Designing a minibinder against a DUF86 protein

The target is a DUF86 domain-containing protein from Faecalibacillus intestinalis, possibly a single domain of it: MKKIINDDKVLYKMVEYIKDVKEYTFDCNKEEFLEDKKTQDATVKKIELLGEMVSRLSDGFKLEHNEIQWREIKGLRNVAVHQYDSVSMEDIWDMVQEDVPTLNSALCKILEQEYEYDMRECK

The starting design is a 72-residue minibinder: MSEAERAYQEALRDYRSFRRLRDKLIRFLDENGGQNPELREYYLSRLQELFEYHNRRLVRAYRAYQAARAAQ

This is the structural model for those sequences.
């Protein structure tokens, strides 16, 4: 069996993980996040999954869309595996508030413009 | 523009053109592939081989371009 690399399906899965992060942290301020271990763990898990998905993208796709910092996103898969002490929950919160929405917008734009997905509900 | 940069841009352009065609053909085969699964699989296999070729060519051209920049 020959496997087809479907970069668009990988991107869509990444958007789904981001949606989960947004739902987990909806109506949650920084202080509440820092005190909520369950939300922290769920959020970290989805961020690790985002990083893992980068390795499934074709190299050509990543070069085509070099506006996205793929190496940095791939590094997110190591948050729980290597050292939590090097990445604080405050860093995770800041990422959720700024870097994750920026990535989401870029992914949704590619899916809409290059693959004709209906991404009107991508906030 | 340098020769290495030109080759990289050509590889990128060819990659984008193939990817867009490939994506359309995959959608067509998904919508119509149930009629002859063996023929569908044959064409998907060929598309995968060409996709891998274009990816290798693009990566090679990019690495050559980066190496040329580093030598300046």
């Amino acid at each position: 069996m020959k496997k087809i690399i479907n970069d668009d399906k990988v991107l869509y899965k990444m958007v789904e993980y981001i949606k989960d992060v947004k739902e987990y942290t909806f109506d949650c301020n920084k202080e509440e996040f820092l005190e909520d271990k369950k939300t922290q763990d769920a959020t970290v898990k989805k961020i690790e999954l985002l990083g893992e998905m980068v390795s499934r993208l074709s190299d050509g796709f990543k070069l085509e869309h070099n506006e996205i910092q793929w190496r940095e996103i791939k590094g997110l898969r190591n948050v729980a595996v290597h050292q939590y002490d090097s990445v604080s929950m405050e860093d995770i919160w800041d990422m959720v508030q700024e870097d994750v929405p920026t990535l989401n917008s870029a992914l949704c734009k590619i899916l809409e413009q290059e693959y004709e997905y209906d991404m009107r509900e991508c906030k | 523009m340098s020769e290495a940069e030109r080759a990289y841009q050509e590889a990128l352009r060819d990659y984008r053109s193939f990817r867009r065609l490939r994506d359309k053909l995959i959608r067509f085969l998904d919508e119509n592939g149930g009629q002859n699964p063996e023929l569908r699989e044959y064409y998907l296999s060929r598309l995968q081989e060409l996709f891998e070729y274009h990816n290798r060519r693009l990566v090679r051209a990019y690495r050559a371009y980066q190496a040329a920049r580093a030598a300046q």

The site includes target loop residues K3, I4, I5, S58 and E116, and helical residues D59, G60, F61, L63, E64, E114 and Y115. The binder approaches it with helices 1 and 2. All structures and binding verdicts here come from calculation, not measurement. Each candidate is made from and compared with the parent, the best design so far. Changes always refer to binder residues.

1. Problem: F51, on helix 2, rests against target I5 and S58. What does F51I do? Solution: Predicted binding is reduced. I51 makes no lasting contact, and binder Y15 gives up its packing against target E64 while gaining a hydrogen bond to target S58. Isoleucine probably lacks the ring's reach.

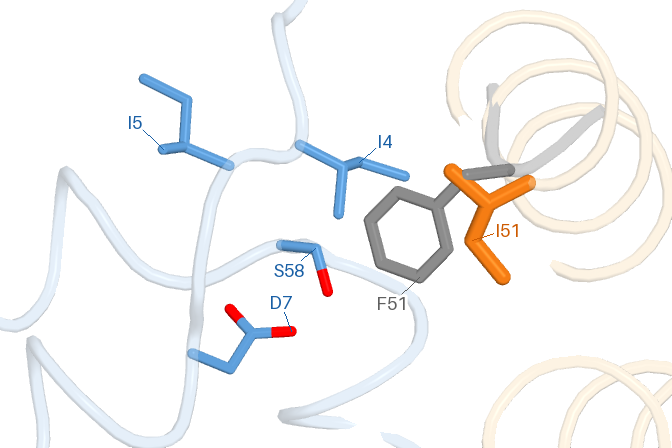
F51I near target I4, I5, D7 and S58, with the old side chain gray, the new one orange and target residues blue. Each close-up shows one of several predicted models, with close polar atoms joined by dashes; the text counts only contacts that most of the models share.

2. Problem: E41, on helix 2, only grazes target M1 and K2. How does E41A fare? Solution: Predicted binding is unchanged, and the parent stays. A41 lies against target M1, but this peripheral position seems to contribute little with either side chain.

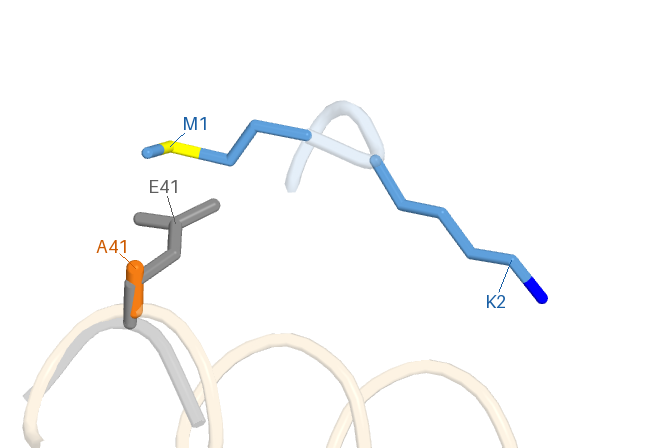
E41A beside target M1 and K2.

3. Problem: N55, on helix 2, hydrogen-bonds to the backbone of target G60. What follows from N55T? Solution: The change is predicted to weaken binding, and the binder cannot be placed reliably. Threonine is shorter and branches near the backbone, so it may be unable to reproduce the amide's bond.

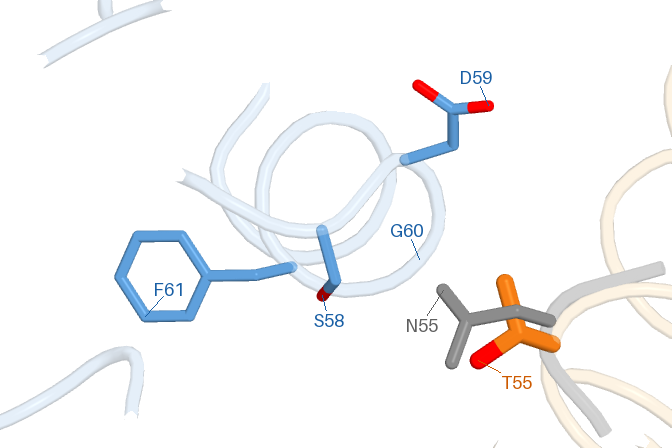
N55T with target S58, D59, G60 and F61.

4. Problem: D23, on helix 1, leans on target Y115. What is the effect of D23T? Solution: Predicted binding is improved, and this candidate becomes the parent. T23 still meets target Y115. Binder R27 gains a hydrogen bond to that residue's backbone, R19 gains packing against target E64, and N55 bonds to target S58. Neutral threonine plausibly suits an aromatic neighbor among glutamates better than aspartate does.

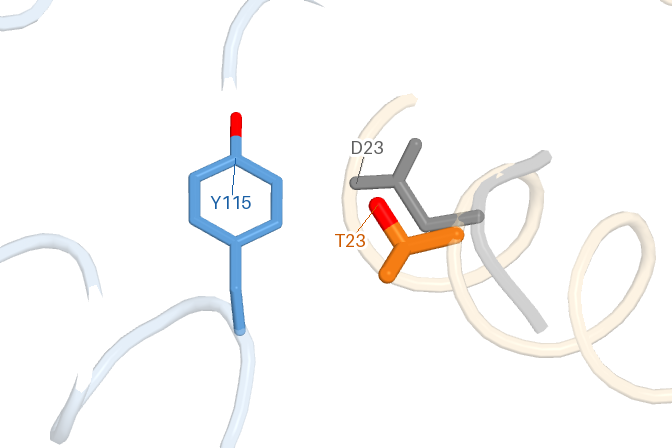
D23T beside target Y115.

5. Problem: R27, on helix 1, bonds to the backbone of target Y115 and forms a salt bridge with target E116. What happens with R27A? Solution: The candidate is predicted to bind worse. A27 has no persistent contact, while binder R19 loses its packing against target E64 and T23 leaves target Y115. The arginine appears to secure this stretch of helix.

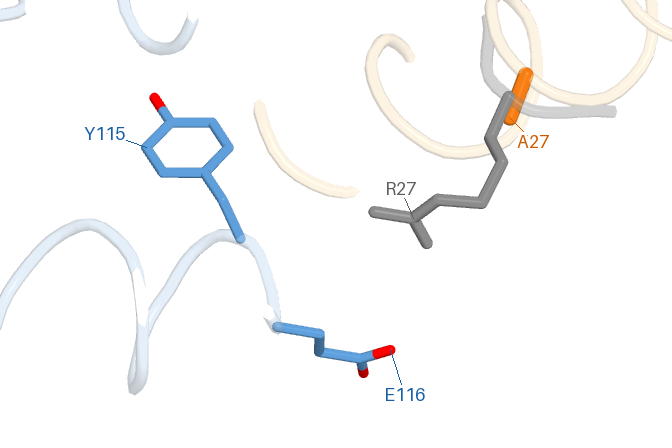
R27A with target Y115 and E116.

6. Problem: R22, on helix 1, bonds to the backbone of target I5, while R63, on helix 2, makes no regular contact. How does R22A + R63E compare? Solution: The calculation favors the pair, and both are carried forward. Neither new residue holds on to the target. Binder I26 now meets target I5, Q48 trades packing against target I4 for a bond to its backbone, and A41 is not involved, since the parent retains E41, which loses contact with target M1. Removing a bulky arginine may let the target loop settle, but neither change is tested alone.

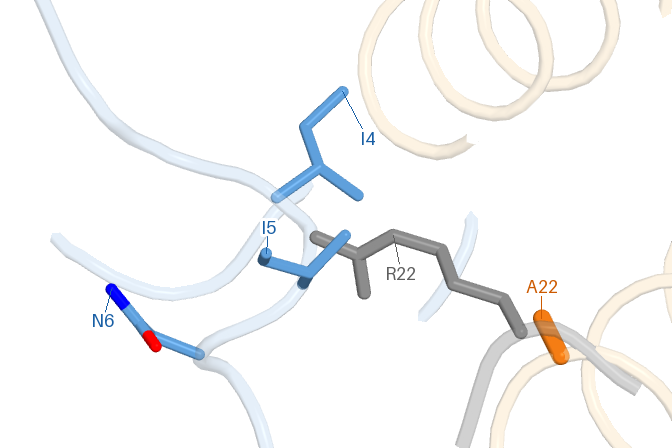
R22A near target I4, I5 and N6.

7. Problem: T23 sits against target Y115. What does T23D, restoring the original residue, do in this parent? Solution: Predicted binding is reduced. D23 still touches target Y115, and binder R19 gains a hydrogen bond to that tyrosine, but R20 loses its salt bridge with target E114. As candidate 4 suggests, negative charge seems ill suited here.

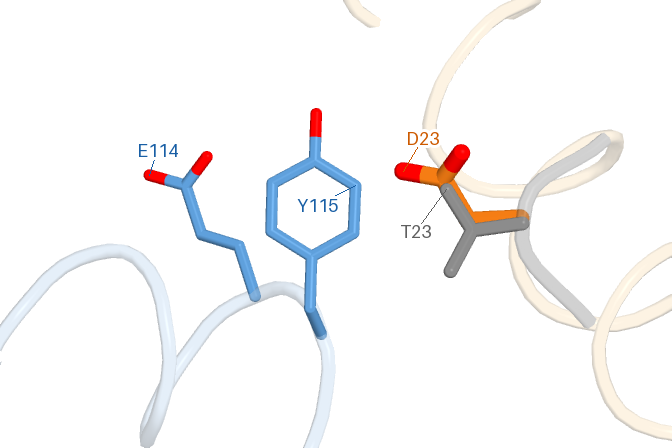
T23D with target E114 and Y115.

8. Problem: L12, on helix 1, lies against target E64. How does L12K perform? Solution: It is disfavored by the calculation. K12 also lies against target E64, without forming a salt bridge. The contacts do not explain the loss, though they show that opposite charges need not pair.

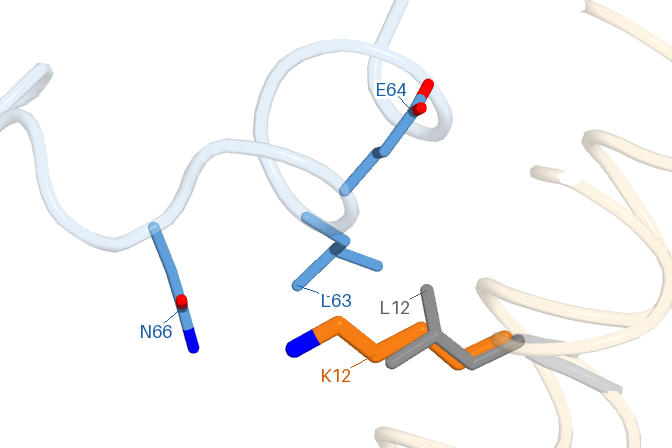
L12K near target L63, E64 and N66.

9. Problem: E31, on helix 1, and Q66, on helix 2, have no sustained contact with the target. What comes of E31Q + Q66E? Solution: Predicted binding is essentially unchanged, so the parent stays. Both new residues remain clear of the interface, and net charge is the same, which probably explains the indifference.

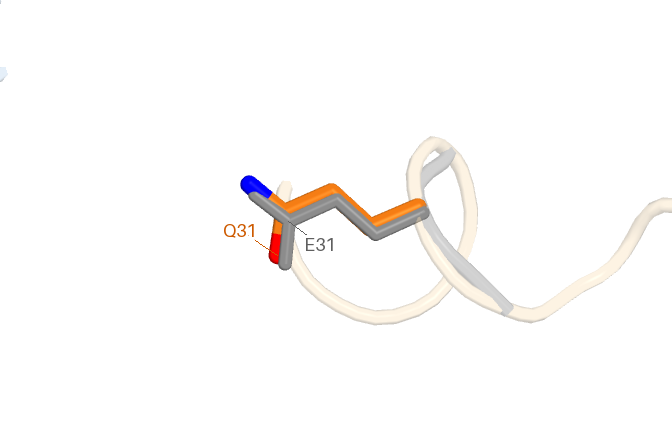
E31Q, with no target residue close enough to draw.

10. Problem: R19, on helix 1, presses against target E64 and E114 and forms salt bridges with both. What does R19N do? Solution: It is predicted to weaken binding greatly. N19 only hydrogen-bonds to target Y115, and binder Y15 picks up a bond to target S58. A short, neutral amide presumably cannot replace a long cation spanning the glutamates.

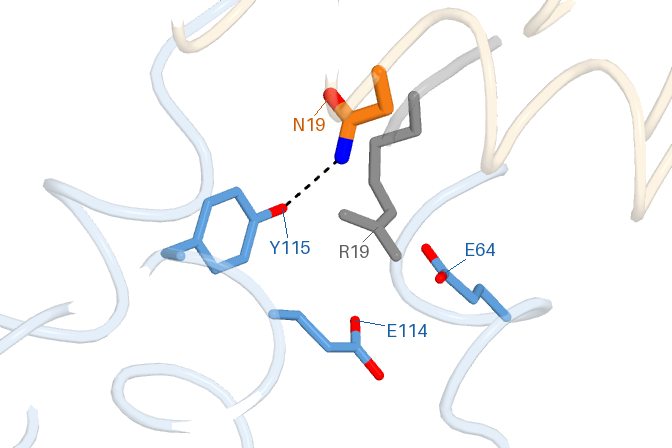
R19N with target E64, E114 and Y115.

11. Problem: Y15, on helix 1, covers target G60, F61 and E64 and bonds to the F61 backbone. Binder N55 touches target I4 and bonds to target S58 and the G60 backbone. How does Y15W + N55W fare? Solution: Predicted binding is sharply reduced, with no dependable placement of the binder. The tryptophans may crowd the surface around target G60 and disrupt the hydrogen bonds, though their separate effects are unknown.

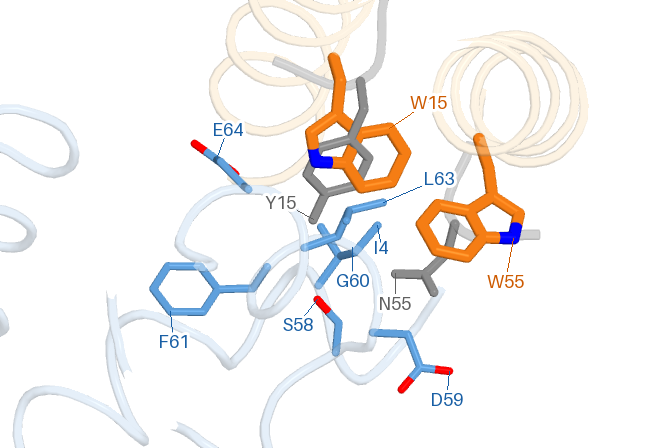
Y15W + N55W with target I4, S58, D59, G60, F61, L63 and E64.

12. Problem: R16, on helix 1, touches target E64 and bonds to its backbone. L58, on helix 2, rests on target G60 and L63. What follows from R16K + L58K? Solution: The candidate is predicted to bind far worse, and its position on the target is uncertain. K58 would put charge against a nonpolar patch, and K16 offers fewer ways to hydrogen-bond than arginine. Either or both could be responsible.

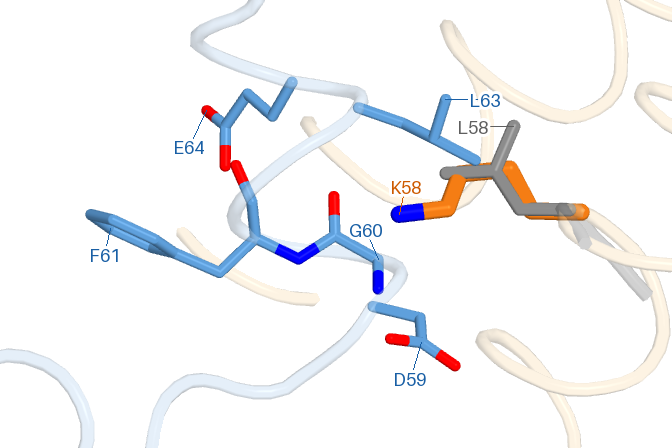
L58K near target D59, G60, F61, L63 and E64, with the candidate laid onto the parent's pose.

13. Problem: Y15 lies across target G60, F61 and E64, bonding to the F61 backbone. What is the effect of Y15K? Solution: The calculation strongly disfavors it. The binder adopts a different pose, in which K15 touches and forms salt bridges with target E64 and E114. These apparently cannot make up for the tyrosine's flat ring and backbone bond.

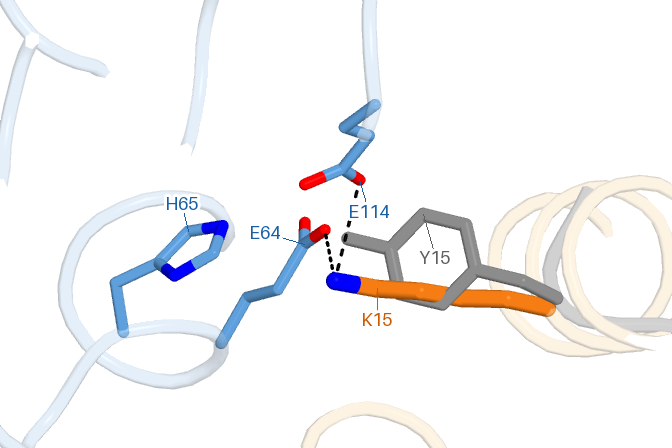
Y15K with target E64, H65 and E114, with the old binder laid onto the new pose.

14. Problem: L47, on helix 2, has no consistent contact with the target. How does L47I compare? Solution: The change is predicted to strengthen binding and joins the parent. I47 also stays off the target, while binder R19 gains packing against target Y115. An adjustment between the binder's helices is possible, but the contacts leave the cause unclear.

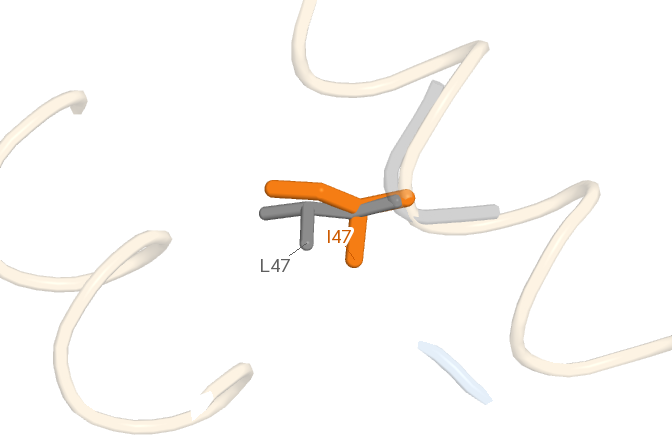
L47I, with no target residue near enough to show.

15. Problem: R20, on helix 1, forms a salt bridge with target E114. What happens with R20H? Solution: Predicted binding is reduced. H20 keeps only a hydrogen bond to target E114. Binder R19 loses packing against that glutamate, as R27 does against target E116. Histidine, shorter and mostly neutral, is probably a poorer partner for this acidic patch.

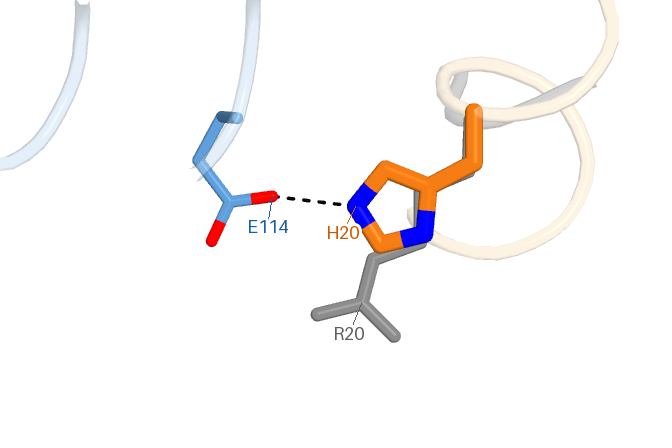
R20H beside target E114.

16. Problem: R19 touches target E64, E114 and Y115, with salt bridges to the glutamates. What does R19P do? Solution: The candidate is predicted to bind much worse, and no trustworthy arrangement emerges. Like asparagine, proline removes the charge and reach, and it may also kink helix 1.

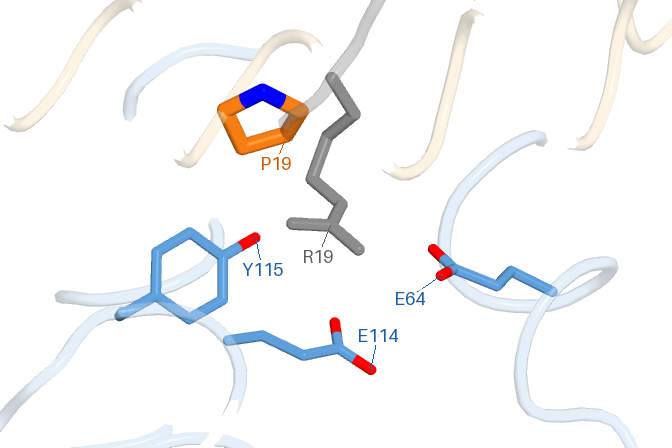
R19P with target E64, E114 and Y115.

The best design is candidate 14, carrying R22A + D23T + L47I + R63E. It is predicted to bind far better than the starting design, with a confidently modelled interface.

Its sequence is: MSEAERAYQEALRDYRSFRRLATKLIRFLDENGGQNPELREYYLSRIQELFEYHNRRLVRAYEAYQAARAAQ

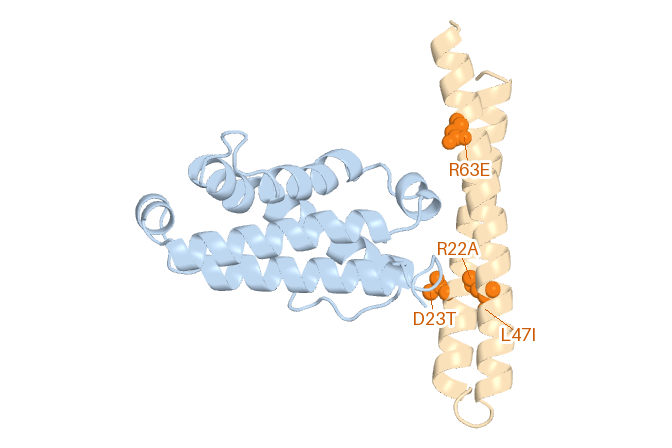
The final complex, with the target pale blue, the binder pale orange and side chains that differ from the start as orange spheres.

Against this target, the predictions favor long, positive side chains on helix 1 facing the glutamates. Binder R19 bridges target E64 and E114, R20 pairs with target E114, and R27 with target E116. R16 also pairs with target E64, though it is never changed alone. Beside target Y115, binder position 23 does better with neutral threonine than with aspartate.

Elsewhere, the predictions favor close packing and backbone hydrogen bonds. They prefer tyrosine at binder position 15, over target G60 and F61, leucine at 12, against target E64, and asparagine at 55, bonded to the target G60 backbone. At 51 they prefer phenylalanine, which meets target I4 and I5, supported by binder I26 and Q48. Nonpolar contact from binder L58 and Y62 covers target L63 in the model.

The calculations advise against shortening the arginines at 19, 20 and 27, putting proline at 19, or placing lysine at 12 or 15 merely because a glutamate is nearby. The paired tryptophans at 15 and 55 and paired lysines at 16 and 58 are also disfavored. Positions that do not touch the target still deserve attention, since isoleucine at 47 improves predicted binding without any direct contact.